Mutating a nanobody against the polyketide synthase PksJ

The nanobody covers a patch of the bacterial polyketide synthase PksJ made of a helical stretch, where hydrophobic side chains lie beside basic ones, and the loop that follows it. All structures here are computed, and each change in binding reflects how a model rates the variant's interface, with nothing measured.

Target sequence: MDKEQLINYMKMTLAEIIGCDADDIDENTSFFKLGITSVQALKVINKMRKKLNVEINPAAIFQYKCISDLAAYFLTLI

Starting nanobody: QVQLQESGGGLVQAGGSLRLSCAASGNTRSIYYMGWYRQAPGKEREFVAGIYSSGSIYYADSVKGRFTISRDNAKNTVYLQMNSLKPEDTAVYYCAVIDTGDGPGAEDEEYWGQGTQVTVSS

In silico complex, binder last:
């Protein structure tokens, strides 16, 4: 899975969790500006751990501010 | 369905200690992740500490060296030992768990406690 494929998966996942269109999500928009709550962040981390079959630092969404940065981190784990 | 029971909050002087507990009960399958989060007035809820069933432990930088997370798998209970408490640790502390099954079609479920107040006076 390359970075672009992972970014697209993350957009679809986040869109499902927050209830918007994945095409409206910019991978460089910060999670703060997207309005991601800690409840939603835990859901994202858990869905990604299952998709990638890896243990993920639960603070990652607070350390990597947007989808593009978080995707780069995930690629280091797989 | 899983119920979370938090305890151990209260009022403590700066420099003091508290130990929080959160027990998961009900129709538990496999408690994969247990964690602590906190929300101070006017701030976003933030990650404090987490522990996976693998034994891996993670801390927020602001609590490293002062807080210790642990779990008792036989009791499905997570603990947070909070030492050297500061006024800025004042918050509602929430427990969160991920309950997962390993079988085909099993969905993970995220559960949150209702929170316990920790107040650190100067």
């Amino acid at each position: 899975m390359d970075k672009e494929q992972l970014i697209n998966y993350m957009k679809m996942t986040l869109a499902e969790i927050i209830g918007c269109d994945a095409d409206d999500i910019d991978e460089n928009t910060s999670f703060f500006k997207l309005g991601i709550t800690s409840v939603q962040a835990l859901k994202v981390i858990n869905k990604m751990r299952k998709k990638l079959n890896v243990e993920i630092n639960p603070a990652a969404i607070f350390q990597y501010k947007c989808i593009s940065d978080l995707a780069a981190y995930f690629l280091t784990l797989i | 369905q899983v119920q979370l029971q938090e305890s151990g909050g209260g009022l403590v002087q700066a420099g003091g200690s508290l130990r929080l507990s959160c027990a998961a009960s009900g129709n538990t399958r496999s408690i994969y992740y247990m964690g602590w989060y906190r929300q101070a007035p006017g701030k976003e809820r933030e990650f404090v500490a987490g522990i996976y069933s693998s034994g891996s432990i993670y801390y927020a930088d602001s609590v490293k060296g002062r807080f210790t997370i642990s779990r008792d798998n036989a009791k499905n209970t997570v603990y947070l030992q909070m030492n050297s408490l500061k006024p800025e640790d004042t918050a509602v502390y929430y427990c969160a768990v991920i309950d997962t099954g390993d079988g085909p079609g099993a969905e993970d479920e995220e559960y949150w406690g209702q929170g316990t107040q920790v107040t650190v006076s100067s």

Residues are numbered sequentially along each chain, without an antibody numbering scheme. At the start, the binder's CDR3 faces the target's helical residues Leu42, Asn46 and Lys50, while CDR2 lies along the target loop from Glu55 to Pro58. Each design is compared with the template, the best design up to that point.

1. What do I98P and D108G do together in CDR3? Prediction: binding is greatly reduced, and the template stays. The binder's Ile98 packs against target Leu42 and Asn46, while its Asp108 hydrogen-bonds to Asn46 and forms salt bridges with Arg49 and Lys50. The variant cannot be placed reliably. Proline restricts the backbone and glycine has no side chain, so either could be responsible.

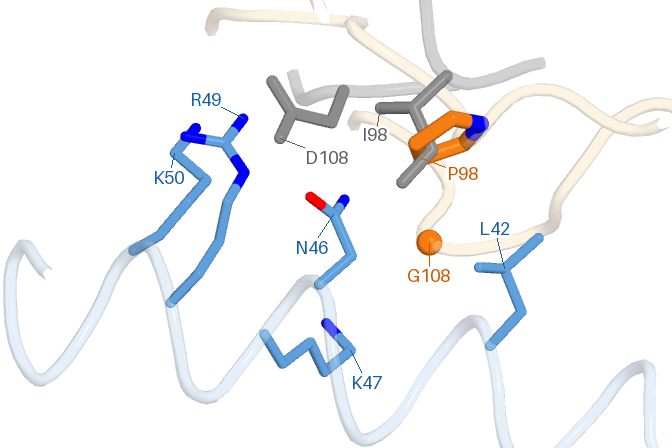
I98P and D108G laid onto the template's pose near target Leu42, Asn46, Arg49 and Lys50, with old side chains gray, new ones orange and target residues blue. Throughout, dashed lines are the polar contacts of just the one model drawn; only those that persist from model to model count as bonds in the text.

2. How does Y33G in CDR1 fare? Prediction: it is expected to hurt binding and is dropped. The binder's Tyr33 rests on target Leu42 and Pro58, bridging helix and loop. With glycine the pose becomes uncertain, probably because nothing is left to cover these hydrophobic residues.

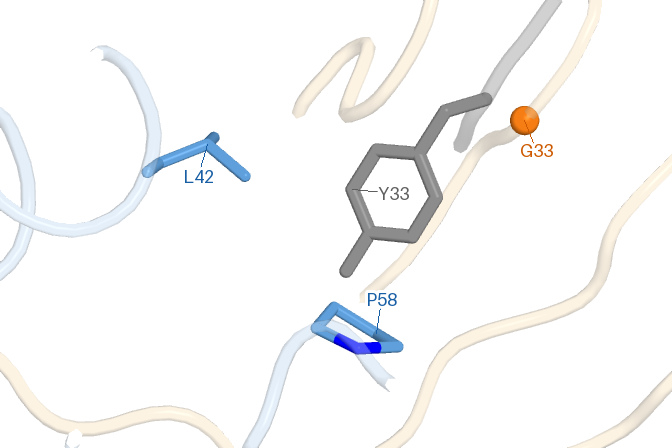
Y33G beside target Leu42 and Pro58.

3. What happens with D108V alone? Prediction: the design underperforms badly in silico and has no dependable pose. Valine cannot reproduce the binder aspartate's bonds to target Asn46, Arg49 and Lys50. That may matter in this template, where Asp108 is the residue pairing with the basic patch, so the aspartate stays.

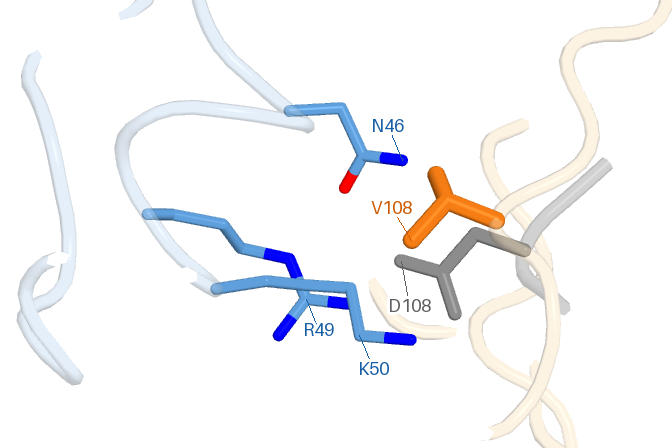
D108V laid onto the template's pose near target Asn46, Arg49 and Lys50.

4. What is the effect of I98K? Prediction: it weakens binding sharply and is not kept. The binder's Ile98 offers a compact hydrocarbon surface to target Leu42 and Asn46. Lysine leaves the model unsure of the complex, plausibly because a positive charge suits neither the leucine nor the basic helix around it.

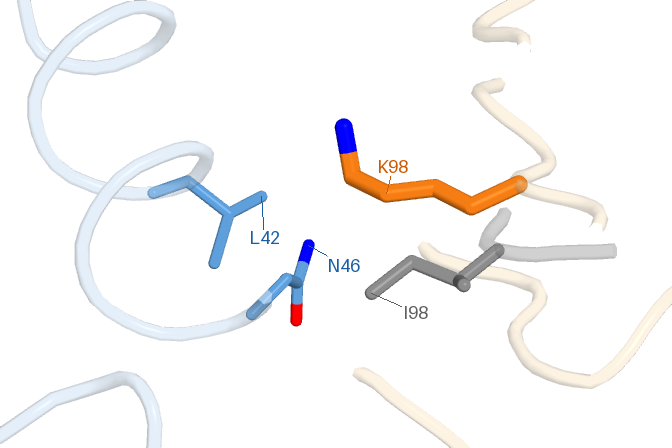
I98K beside target Leu42 and Asn46.

5. What comes of pairing Y32V in CDR1 with Y58F in CDR2? Prediction: binding is greatly improved, and this design becomes the template. The binder's Val32 packs against target Arg49, as the tyrosine did. Its Phe58 gives up a hydrogen bond to target Glu55 but adds Ile56 to its packing on Asn57 and Pro58. Elsewhere, binder Tyr52 trades Pro58 for Arg49, Phe47 leaves target Phe62, and Ala106 loses its backbone bond to target Lys50. A closer nonpolar fit to the loop may help, though neither mutation can be credited alone.

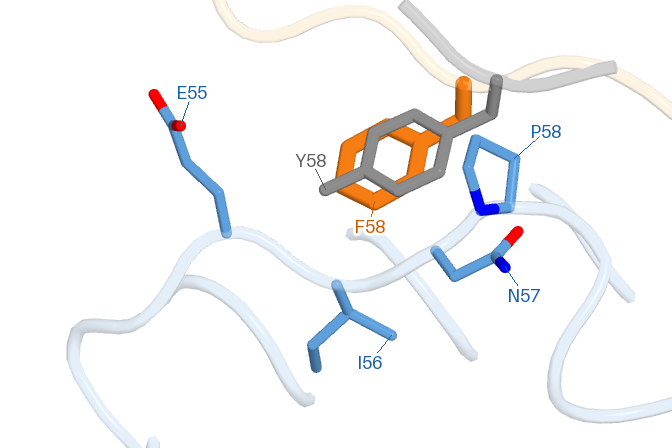
Y58F beside target Glu55, Ile56, Asn57 and Pro58.

6. How does Y33V compare with the new template? Prediction: it is expected to hurt considerably, so binder Tyr33 remains. Valine makes no lasting contact where the ring touched target Leu42 and Pro58. The binder also loses Asp108's packing on target Lys50 and Glu110's salt bridge to target Lys43. Taken with the glycine result, this suggests the position needs reach as well as hydrophobicity.

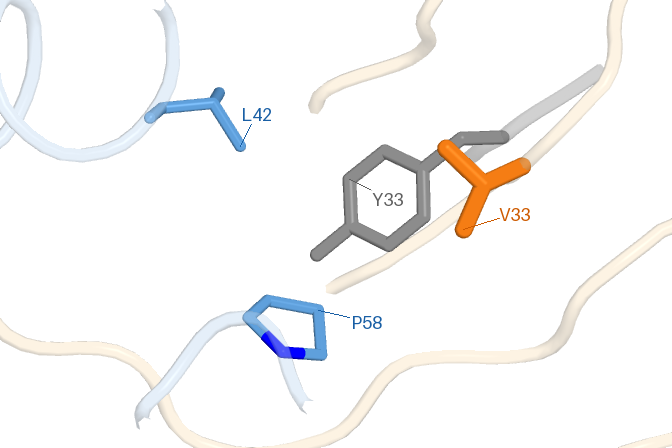
Y33V beside target Leu42 and Pro58.

7. What follows from Y52R and F58I, both in CDR2? Prediction: a steep fall in binding leaves the template in place. The binder's Tyr52 packs on target Arg49, Glu55 and Ile56 and hydrogen-bonds to the Ile56 backbone, while its Phe58 covers Ile56 through Pro58. No credible pose emerges. Losing either ring could spoil the fit, and the new arginine may repel target Arg49.

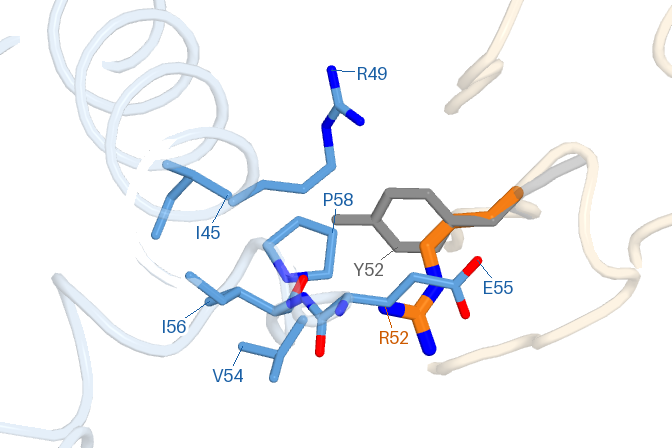
Y52R laid onto the template's pose near target Arg49, Glu55, Ile56 and Pro58.

8. And Y52T with S54I? Prediction: this pair also underperforms by a wide margin and is discarded. The model finds no settled binding arrangement. Threonine is probably too short to reach the target's Ile56 backbone as binder Tyr52 does, and isoleucine lacks the hydroxyl that binder Ser54 offers target Glu55. The two effects cannot be separated.

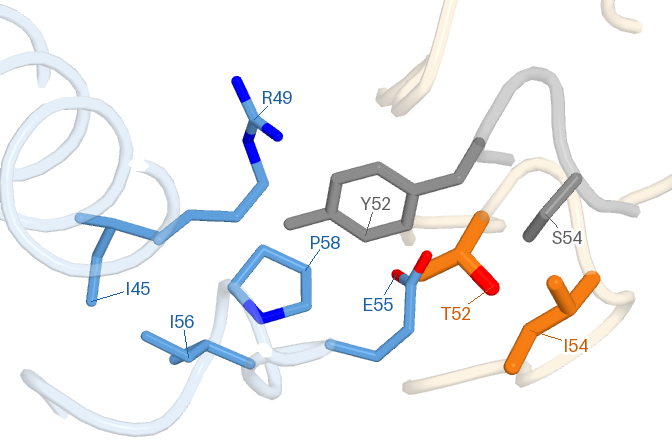
Y52T and S54I near target Arg49, Glu55 and Ile56.

9. What does T100E do in CDR3? Prediction: it strengthens binding and joins the template. The binder's Thr100 has no consistent partner, whereas glutamate forms salt bridges with target Arg49 and Lys50. A longer, negatively charged side chain appears to put an idle position to use against the basic face of the helix.

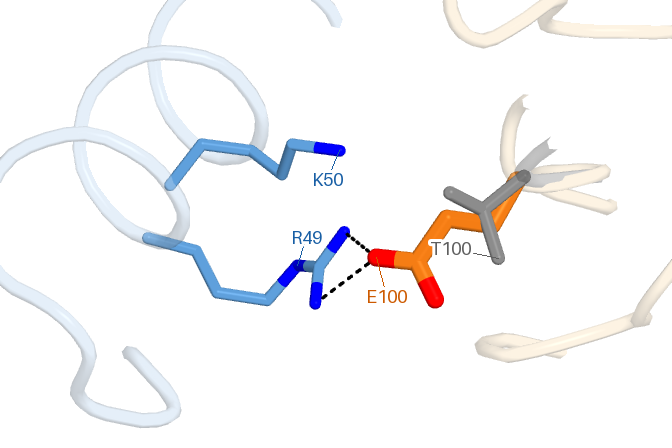
T100E beside target Arg49 and Lys50.

10. How do V32T and D108E fare together? Prediction: binding is markedly reduced, and neither is adopted. The binder's Thr32 hydrogen-bonds to target Arg49 where valine packed against it. Its Glu108 keeps the salt bridges to Arg49 and Lys50 but loses the bond to target Asn46, which binder Glu110 picks up. Binder Phe58 slips off target Ile56, and Trp112 off target Ser38. These modest shifts do not readily explain so large a loss.

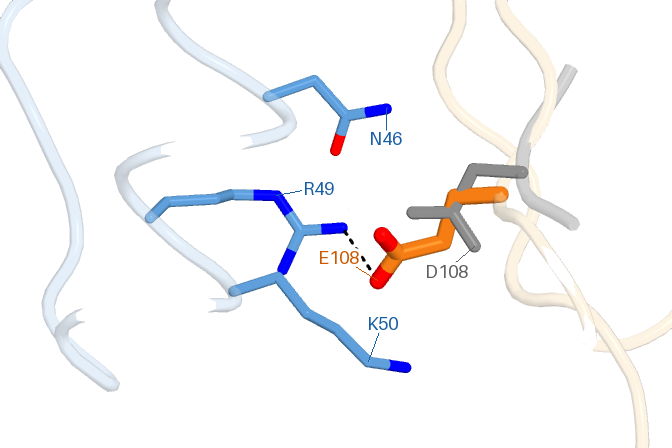
D108E beside target Asn46, Arg49 and Lys50.

11. What about two lysines, S54K and D108K? Prediction: the design outperforms the template in silico and replaces it. The binder's Lys54 packs on target Glu55 and bonds to it through the backbone, replacing serine's hydrogen bond. Binder Ser56 adds packing and a backbone bond to Glu55, and Tyr52 regains target Pro58. Meanwhile, binder Lys108 has none of the aspartate's contacts, Val32 loosens from target Arg49, and Glu100 loses target Lys50. A better grip on the loop may outweigh these losses, and Glu100, still paired with Arg49, may make Asp108 dispensable. Neither lysine is tested alone.

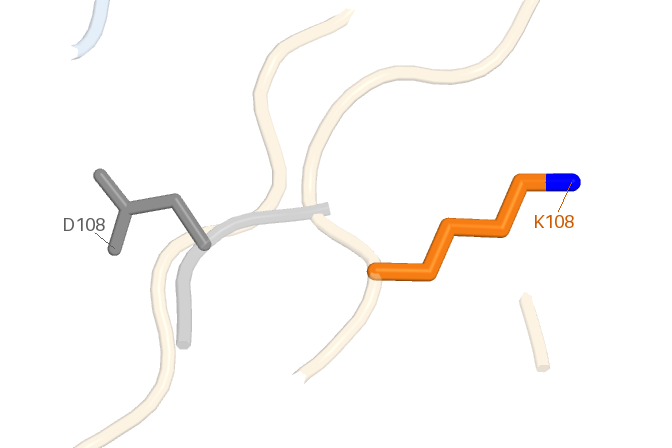
D108K with the old binder laid onto the new pose, where no target residue is close enough to be drawn.

12. What results from V32T with Y52Q? Prediction: the pair is expected to hurt severely, and the template is retained. Binder Val32 now only grazes target Arg49, while Tyr52 lies against Arg49, Glu55, Ile56 and Pro58. The variant's position is unresolved. Losing the ring seems the likelier cause, although Thr32 also appears in an earlier unfavorable design.

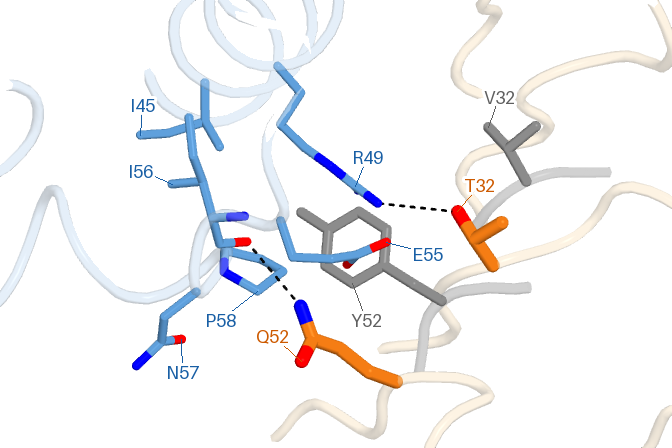
Y52Q and V32T near target Arg49, Glu55, Ile56 and Pro58.

13. How does CDR3 respond to I98W and E100Y? Prediction: binding is much reduced, with no trustworthy pose, so both are set aside. Tryptophan may crowd the space that binder Ile98 fills beside target Leu42 and Asn46. Tyrosine removes the charge that pairs binder Glu100 with target Arg49. Either could account for the loss.

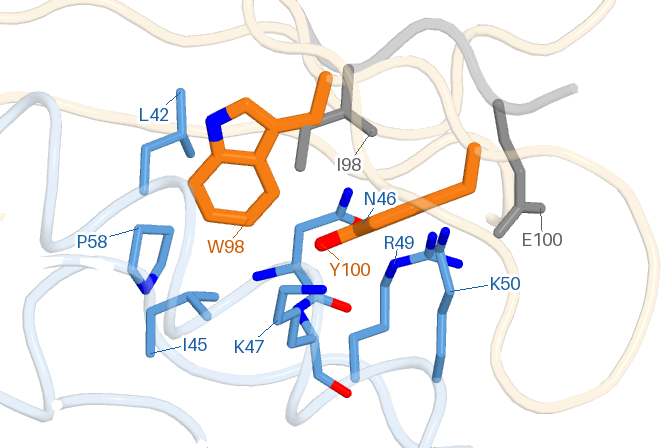
I98W and E100Y laid onto the template's pose near target Leu42, Asn46, Arg49 and Lys50.

14. What is the outcome of K54H in CDR2 with E109H in CDR3? Prediction: together they weaken binding greatly, and the template stands. Binder Lys54 lies along target Glu55, and binder Glu109 now hydrogen-bonds to target Asn46 and forms a salt bridge with Lys50. The variant docks without confidence. Histidine, usually neutral, may be a poor substitute for either charged side chain.

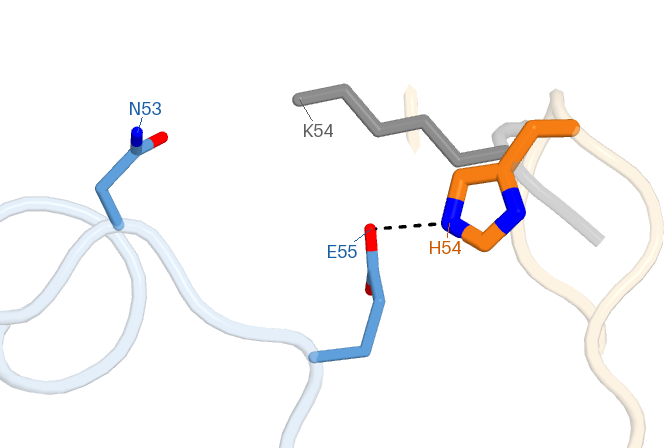
K54H beside target Asn53 and Glu55.

15. What does Y52P do by itself? Prediction: it underperforms heavily and is rejected. Proline cannot supply binder Tyr52's broad packing or its hydrogen bond to the target's Ile56 backbone, and it may distort CDR2. No reliable complex is obtained, and here the loss traces to this position alone.

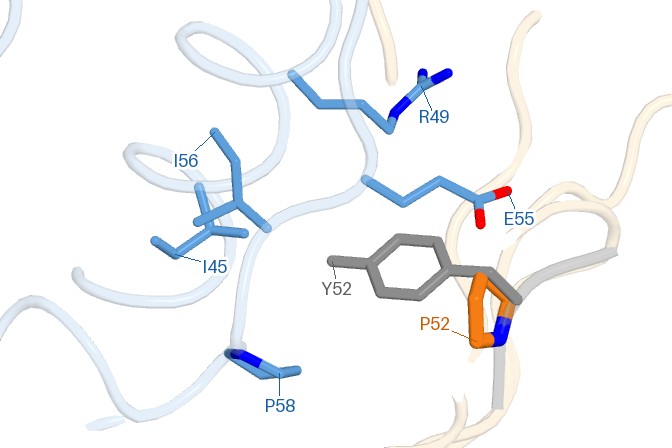
Y52P laid onto the template's pose near target Arg49, Glu55, Ile56 and Pro58.

16. How does Y52Q fare alongside A96I? Prediction: binding drops sharply again, and the template is kept. Binder Ala96, at the base of CDR3, only brushes target Leu42, and the model cannot settle where the variant sits. Glutamine can donate a hydrogen bond but lacks Tyr52's flat face, while isoleucine may be too bulky. Neither explanation is isolated.

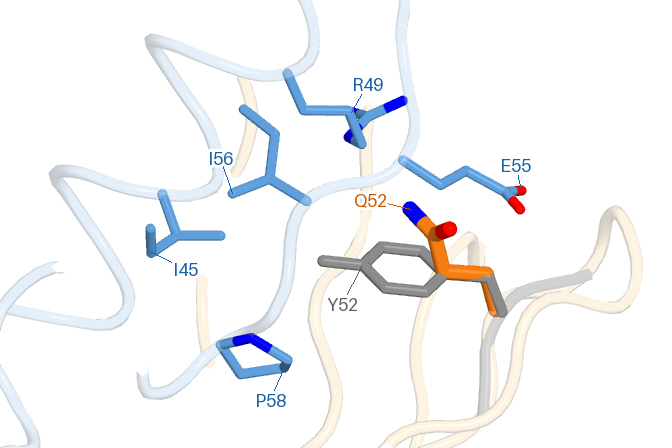
Y52Q laid onto the template's pose near target Arg49, Glu55, Ile56 and Pro58.

17. What about F58L with A96E? Prediction: they are expected to hurt a great deal and are not carried forward. The pose is again doubtful. Leucine may cover target Ile56, Asn57 and Pro58 less well than binder Phe58, and glutamate puts a charge near hydrophobic target Leu42. The blame could lie with either.

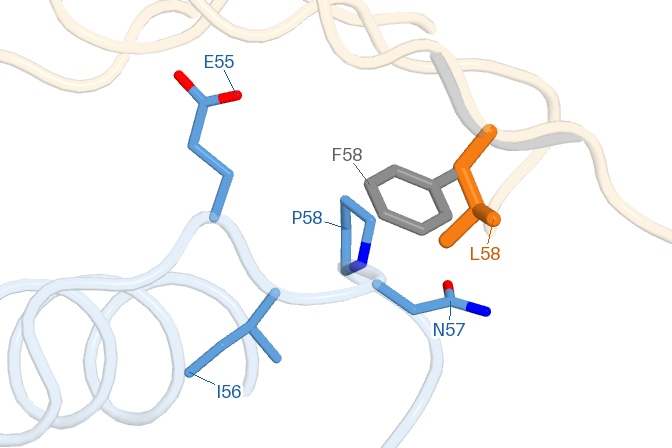
F58L laid onto the template's pose near target Ile56, Asn57 and Pro58.

18. What does Y52W do? Prediction: binding is essentially unchanged, so the template keeps tyrosine. The binder's Trp52 preserves the packing on target Arg49, Glu55 and Ile56 and the hydrogen bond to the Ile56 backbone, while exchanging target Pro58 for Ile45. This suggests that the site suits an aromatic ring carrying a hydrogen-bond donor.

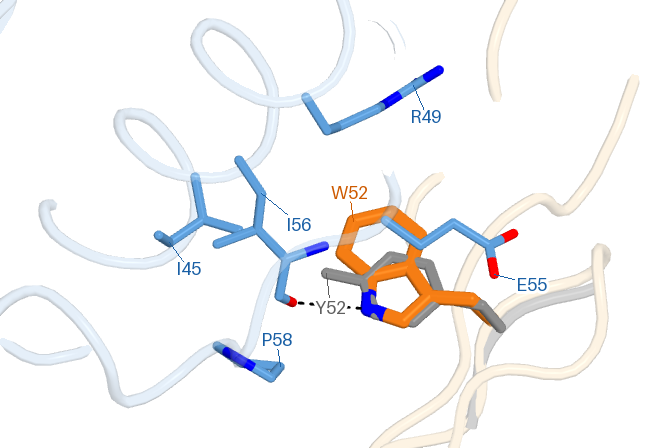
Y52W beside target Ile45, Arg49, Glu55, Ile56 and Pro58.

19. What is the effect of G55I in CDR2? Prediction: it weakens binding drastically and is left out. Binder Gly55 has only a glancing contact with target Glu55, so lost contacts hardly explain why no convincing pose is found. The CDR2 turn may need a backbone shape that glycine adopts easily and branched isoleucine resists.

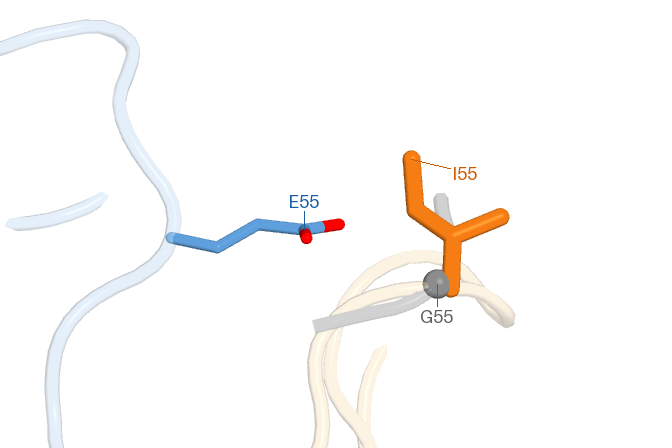
G55I laid onto the template's pose beside target Glu55.

The best design overall is design 11, carrying Y32V, S54K, Y58F, T100E and D108K. Its modelled interface is confident, and its predicted binding is greatly improved over the start.

Final nanobody: QVQLQESGGGLVQAGGSLRLSCAASGNTRSIVYMGWYRQAPGKEREFVAGIYSKGSIFYADSVKGRFTISRDNAKNTVYLQMNSLKPEDTAVYYCAVIDEGDGPGAEKEEYWGQGTQVTVSS

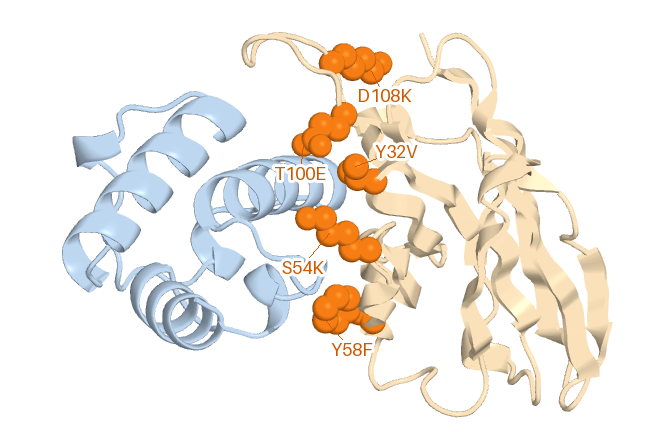
The final complex, with the target pale blue, the binder pale orange and side chains that differ from the start as orange spheres.

What does this target want from a binder? Along the target loop, the predictions favor aromatic rings: tyrosine or tryptophan at binder position 52, bonding to the Ile56 backbone, and phenylalanine at 58, lying over Ile56 to Pro58. Binder Lys54 and Ser56 hold target Glu55, with glycine preferred between them.

Target Leu42 is best covered by binder Tyr33, which also reaches Pro58, and by the compact hydrophobic Ile98. Framework residues Arg45, Phe47 and Trp112 complete the modelled interface, though none is mutated here. The basic helix favors acidic partners, with binder Glu100 meeting Arg49, Glu109 meeting Lys50 and Glu110 meeting Lys43. The need for an acid at binder position 108 seems to depend on the rest of the design.

The predictions argue against shrinking binder Tyr33, removing the ring at 52, placing a positive charge at 98 or putting a bulky branched side chain at 55.